# A nanobody against a MarR family regulator

The starting design is a 114-residue nanobody with no reliably predicted position on its target, a MarR family winged helix-turn-helix transcriptional regulator. All structures and outcomes here are computed, and none is confirmed by experiment.

Target sequence: MEYNNNFLHWFKQIGEMIEKNGNSKLKDFGLTLSQCHILVYLRHKEEFQASYKEIETISKVAQSSAASMISRLEARGFVKTFTAKTDKRIKLLELTELGKSCVEATAKYIDELENELFEKLTEEEKQTLFVLLIKITN

Starting design: QVQLQESGGGLVQAGGSLRLSCAASGSISSSDDMGWYRQAPGKQREFVAISNNKYIAYAGSVKGRFTISRDNAKNTVYLQMNSLEPEDTAVYYCNVRKYGLQYWGQGTQVTVSA

Computed backbone of the complex, before any changes:
């Protein structure tokens, strides 16, 4: 198999396309796709709270990068940060009411991103792809 | 955090039916994946069925015999298993996939006797 036909290149290209198009759709909200994912994660958490450690884990980034993304979200008023009552060394963040509204307002653009990605596939092809992706990520 | 609690496993004769249930704690969106995997002794864990608000998919070996369904109000996924065969004997695991993270139940034993 030639290097250009390697699935690693295709997955990298798809990932870059998703990030570029997602950031473009979210530009008017002042968000990157990565930042939007943090807000969506918080929206589904009990009390809308998470630790900085959780954000590092779900974002798959270094501690300094997670802290930078959280700082930008706080500056925009989408989250507030504080320390845990049980341990002052544990840093937490919580989605604000403005953050909740932002998640709701951006939801349709995230759906559009997926729809555009799979626009040329049939339903059967999408289902097959879904099963295959589950297999290789398990 | 998501915690999963499975029920409905047991012993059944070939040709019979069972319904597995898995209740999830925590906040689960209809767009999150909920599904079932199984592992027979000495084999790798294999995919059985999965569902979200856009897709439902089955392993070929169970298609037409097993049906996955969800009750989003109860955060519960079900697996209706009909026409069971001895080869379906396995530990069945509930799985939730949310934001690239996976959560697994402890499993429930299904044993199909000849």

Residues are numbered sequentially along each chain, not by an antibody scheme. Each step edits the current lead, the best design so far, and only predicted improvements are carried forward.

## Side chains of CDR3 and CDR2

The first step is Q102N in CDR3, where the binder's glutamine has no assignable partner. Carrying Q102N, the binder forms a predicted interaction that roughly matches that of the starting design. The pose stays uncertain, and the edit is dropped.

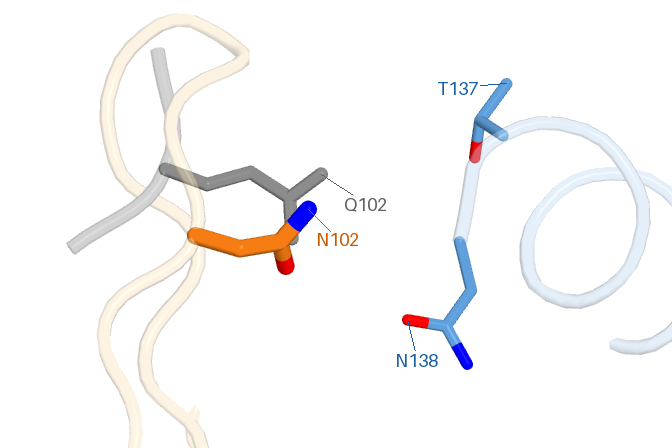
Q102N near target T137 and N138, with the old side chain gray, the new one orange and target residues blue. Throughout, dashed lines are the polar contacts of just the one model drawn; only those that persist from model to model count as bonds in the text.

R97E+Y99V replaces two more CDR3 residues whose contacts are unknown. After these edits, the binder is predicted to hold the target more loosely than the current lead does. With no reliable pose, neither the charge reversal nor the lost ring can be singled out.

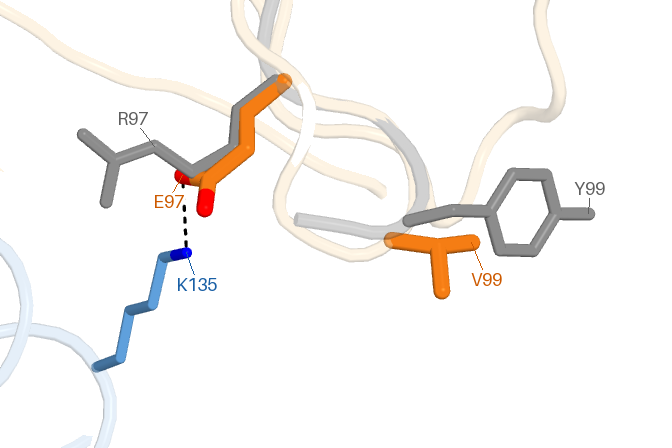
R97E+Y99V near target K135, with the old binder laid onto the new pose.

K54Y exchanges a CDR2 lysine, also without established contacts, for an aromatic residue. Once it is introduced, the nanobody becomes a weaker binder in the model. Its placement remains too doubtful to say why.

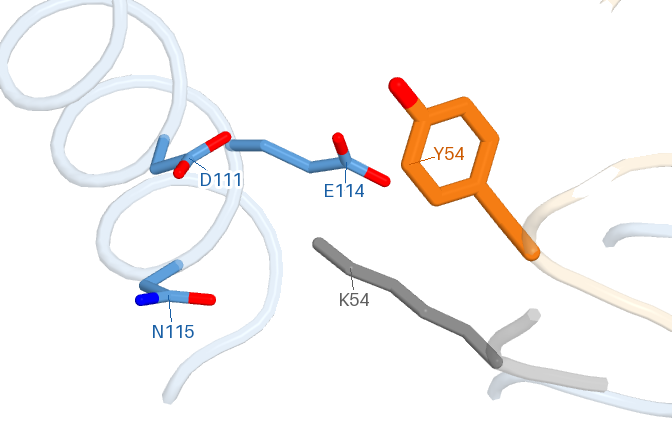
K54Y near target D111, E114 and N115.

I50R puts a long, charged side chain in place of a CDR2 isoleucine whose partners are undefined. If this edit is made, the binder is expected to bind worse. No dependable pose emerges, though the position may prefer a hydrophobic residue.

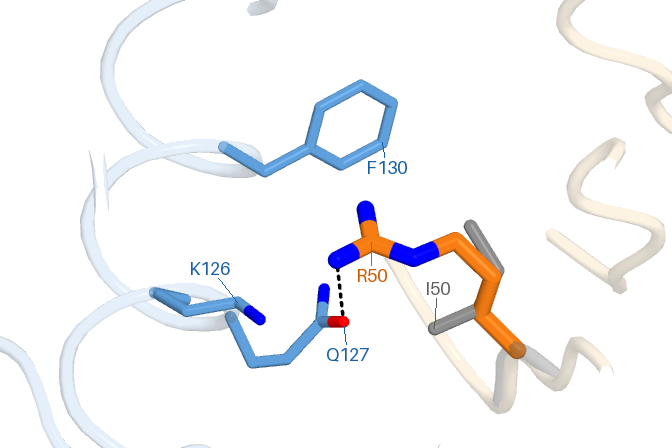
I50R near target K126, Q127 and F130, with the old binder laid onto the new pose.

Y99F removes the hydroxyl from a CDR3 tyrosine that has no settled contacts. Carrying Y99F, the binder forms a stronger predicted interaction and becomes the current lead. It now has a credible pose, with F99 against target H37, V40 and Y41. This partly hydrophobic helical patch probably suits a plain ring, which brings no hydroxyl to be stripped of water.

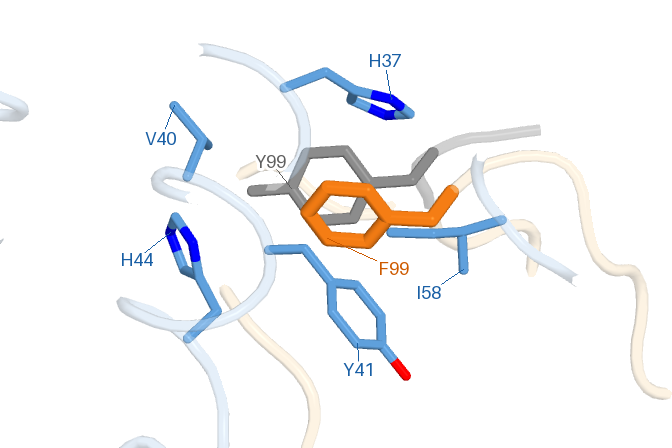
Y99F among target H37, V40, Y41, H44 and I58.

## CDR1 and target H44

S29L+D33P alters CDR1, where S29 touches and hydrogen-bonds to target H44 and D33 has no consistent partner. After these edits, the modelled binder holds on more tightly, and both are kept. L29 rests on H44, while P33 only grazes target F130. CDR2 changes partners too: binder K54 and Y55 lose polar links to target D111 and E114, Y55 meets target K126 and Q127, and binder A57 meets target V131. Added hydrophobic surface or a stiffer loop could favor this seating, but the edits are not separated.

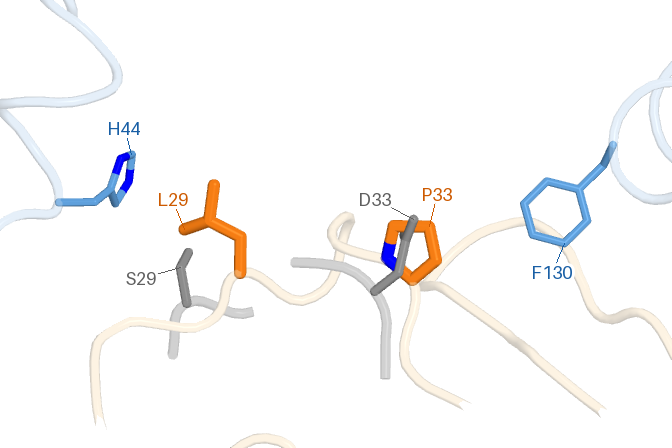
S29L+D33P with target H44 and F130.

## CDR3 and CDR2 along the target helices

G100Q adds a side chain to a CDR3 glycine whose backbone hydrogen-bonds to target K60. Once it is introduced, predicted binding weakens. Q100 touches target I58 and bonds to its backbone, but the K60 bond disappears and binder L101 leaves target T57. The loop may need glycine's small size or flexibility.

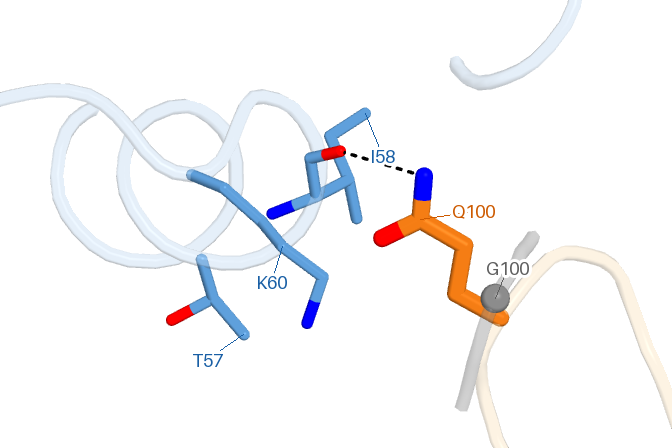
G100Q beside target T57, I58 and K60.

R97Y+F99Y changes two CDR3 contacts. Binder R97 lies against target I134 and hydrogen-bonds to its backbone and to T137, while F99 touches target V40 and Y41. If both edits are made, the binder is expected to bind far worse. The pose becomes unreliable. Restoring Y99 undoes an earlier gain, and losing the arginine's bonds plausibly adds to the cost.

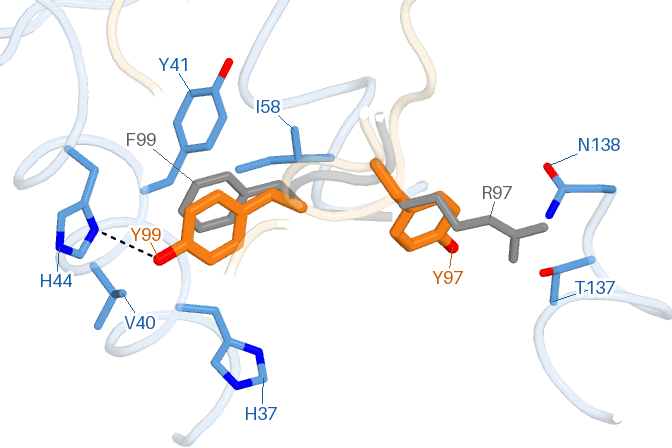
R97Y+F99Y with target residues including V40, Y41 and T137.

I56Y enlarges a CDR2 residue that hydrogen-bonds to target Q127 through its backbone. Carrying I56Y, the binder about matches the current lead in predicted strength, so I56 stays. The Q127 bond persists, presumably because it needs no particular side chain. Binder Y55 gains a hydrogen bond to target E123, while R97 loses its bond to the target I134 backbone.

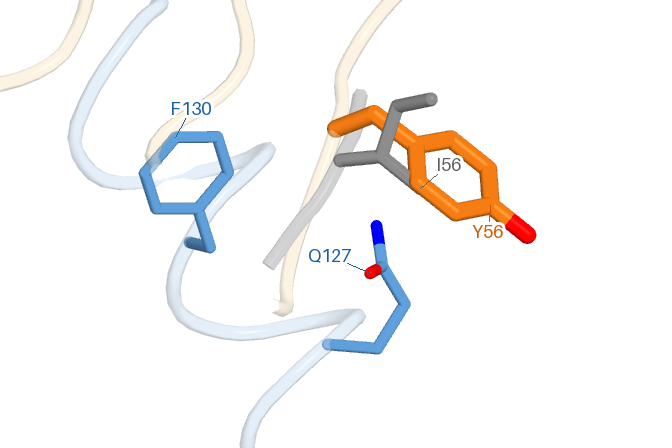
I56Y beside target Q127 and F130.

I56S+F99L alters that same partner of target Q127, along with the ring on target V40 and Y41. After these edits, the predicted hold is looser than the current lead's. S56 keeps the backbone bond, and L99 touches target H37, Y41 and I58. Binder N52 reaches target F130, but L101 loses target T57. Leucine may fill the patch less well than a flat ring, although the serine could also contribute.

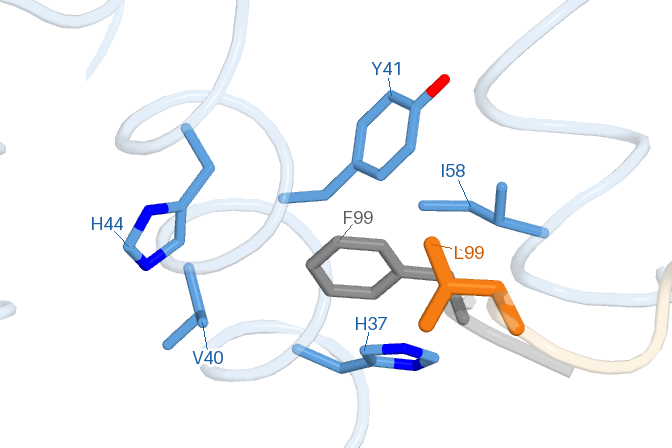
F99L among target H37, V40, Y41, H44 and I58.

A57P+R97Y replaces the alanine lying on target F130 and V131 and the arginine bonded to target I134 and T137. Once the pair is introduced, the nanobody becomes a far weaker predicted binder, with no dependable pose. R97Y is common to both large losses so far, yet proline could itself distort CDR2.

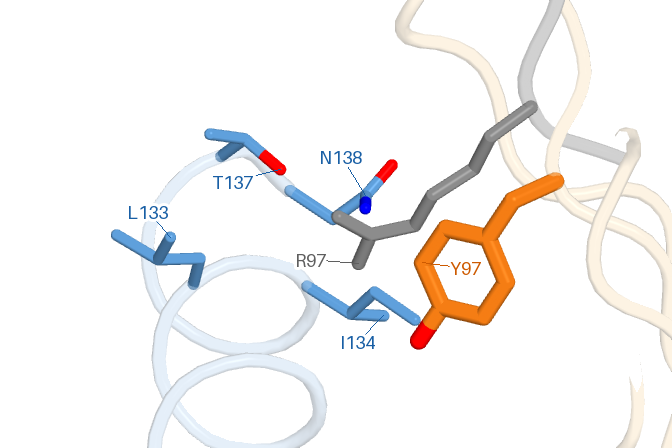
R97Y near target L133, I134, T137 and N138.

G100F places a ring on the glycine bonded to target K60. If it is made, the binder is expected to bind worse. F100 leans on K60, but the backbone bond is gone, as is the contact of binder L101 with target T57. Polar and aromatic replacements thus cost the same contacts, suggesting that loop shape matters more here than side-chain chemistry.

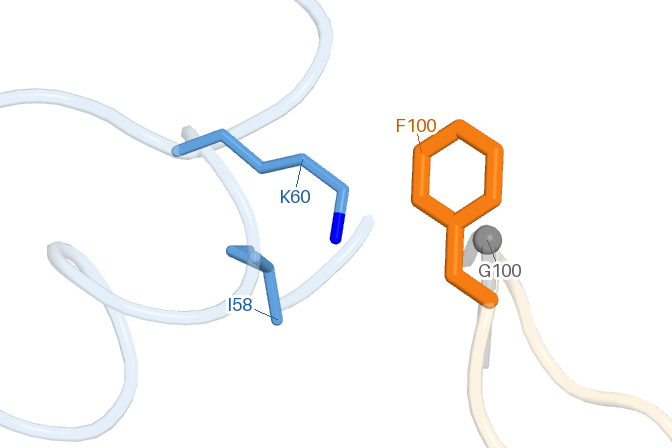
G100F beside target I58 and K60.

K98S shortens a CDR3 lysine with no lasting target contact. Carrying K98S, the binder forms a stronger computed interaction and becomes the current lead. S98 has no regular partner either, though binder N52 now touches target F130. The local contacts do not explain the gain, which may be an indirect effect of removing bulk or charge.

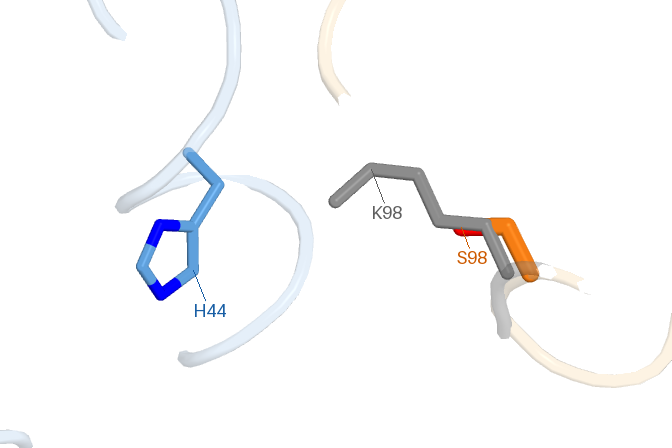
K98S near target H44.

## Around target Q127 and Y41

Y55H changes the CDR2 ring that lies across target K126, Q127 and F130. After this edit, the binder is predicted to hold on more loosely. H55 touches the same residues, so the smaller, more polar ring perhaps covers them less effectively.

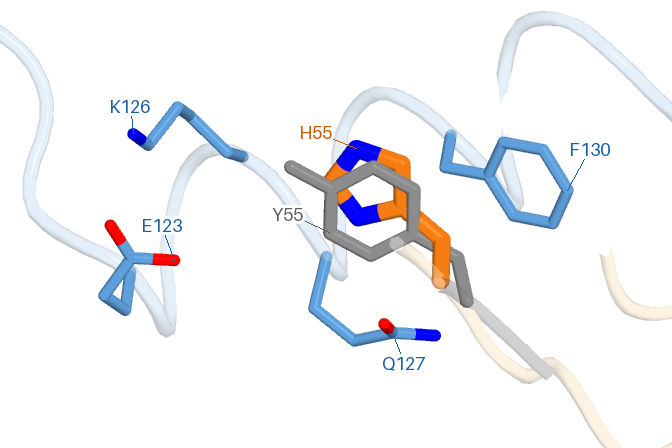
Y55H with target E123, K126, Q127 and F130.

I56H returns to the binder residue whose backbone bonds to target Q127. Once it is introduced, modelled binding is neither tighter nor weaker, and the current lead stands. The backbone bond again survives, consistent with a tolerant position. Framework residue Y37 gains a hydrogen bond to target N138, while R97 loses its bond to the target I134 backbone.

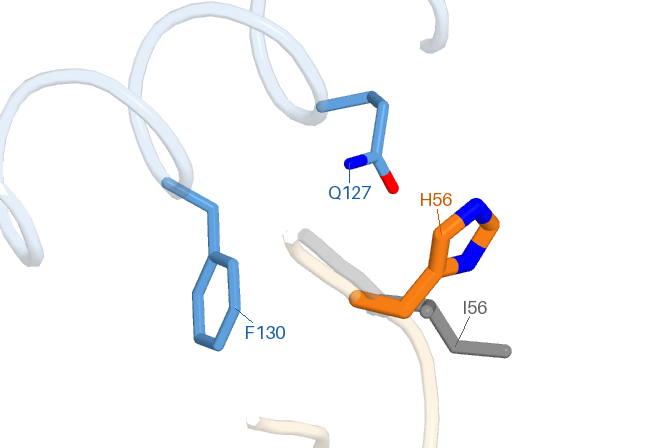
I56H beside target Q127 and F130.

Y55W+F99Y modifies two binder rings, the first on target K126, Q127 and F130 and the second on target H37, V40 and Y41. If both edits are made, the binder is expected to bind worse. W55 keeps its partners, whereas Y99 touches target Y41 and I58 and hydrogen-bonds to H44. Binder S27 loses its bond to the H44 backbone, and N52 leaves target F130. The hydroxyl may draw ring 99 off its patch, though tryptophan's share is unknown.

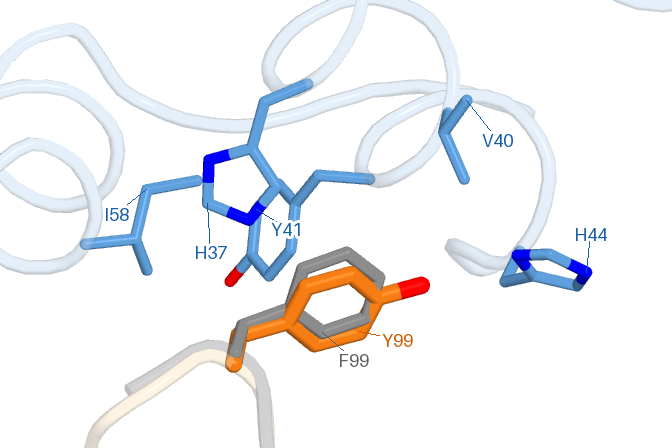
F99Y among target H37, V40, Y41, H44 and I58.

R97W+F99L replaces the arginine on target I134 and T137 and the ring on target H37, V40 and Y41. Carrying both edits, the binder forms a far weaker predicted interaction and can no longer be placed with confidence. Tryptophan probably cannot reproduce arginine's flexible reach and hydrogen bonding, and leucine may compound the loss.

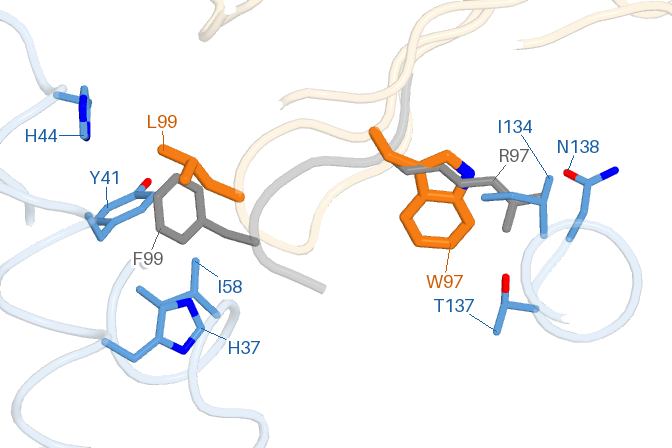
R97W+F99L with target residues including H37, Y41, I134 and T137.

## CDR1 and the CDR2 backbone

L29P+I56H changes the leucine resting on target H44 and the isoleucine bonded to target Q127. After these edits, the binder is predicted to hold on more tightly than the current lead does, and both are kept. P29 and H56 retain those contacts. Binder Y37 gains its bond to target N138, while S27 and R97 lose theirs to the target backbone at H44 and I134. Because I56H alone makes little difference, the gain likely depends on proline, perhaps through a stiffer CDR1, with or without help from H56.

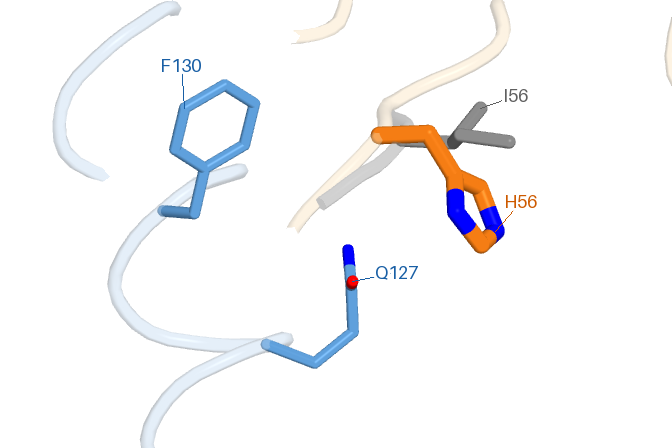
I56H beside target Q127 and F130.

## The whole interface

The best design carries S29P+D33P+I56H+K98S+Y99F relative to the start. It is predicted to bind far better, with a confidently modelled interface.

Final design: QVQLQESGGGLVQAGGSLRLSCAASGSIPSSDPMGWYRQAPGKQREFVAISNNKYHAYAGSVKGRFTISRDNAKNTVYLQMNSLEPEDTAVYYCNVRSFGLQYWGQGTQVTVSA

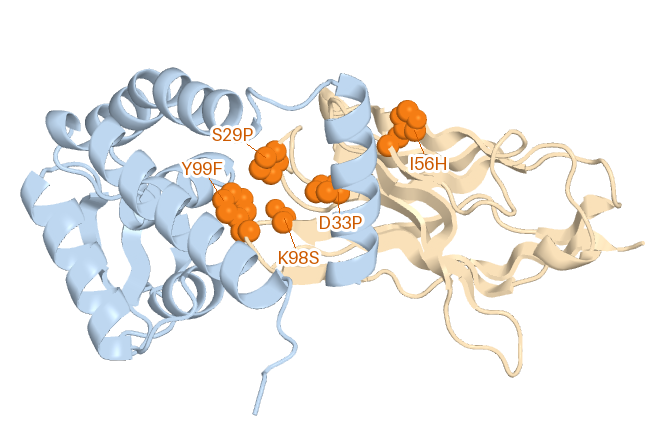
The final complex, with the target pale blue, the binder pale orange and side chains that differ from the start as orange spheres.

The predictions favor a binder that spans two target surfaces. On one, binder position 99 wants a plain aromatic ring against target H37, V40, Y41 and I58. Glycine at 100 preserves the backbone bond to target K60 and keeps L101 on target T57. Serine is preferred to lysine at 98, and proline at 29 sits well on target H44.

On the other surface, binder P33, F47, I50, N52, Y55 and A57 cover the hydrophobic patch of target F130, V131 and I134. Tyrosine is favored over histidine at 55, whereas position 56 acts through its backbone and accepts several side chains. Binder R97 and Q102 hydrogen-bond to target T137, and binder Y37 to target N138.

The predictions argue against a hydroxyl at 99, large side chains at 100, arginine at 50 and, at least in the starting design, tyrosine at 54. Designs with an aliphatic residue at 99 or without arginine at 97 also fare worse, most severely with an aromatic at 97, although those edits are seen only in pairs.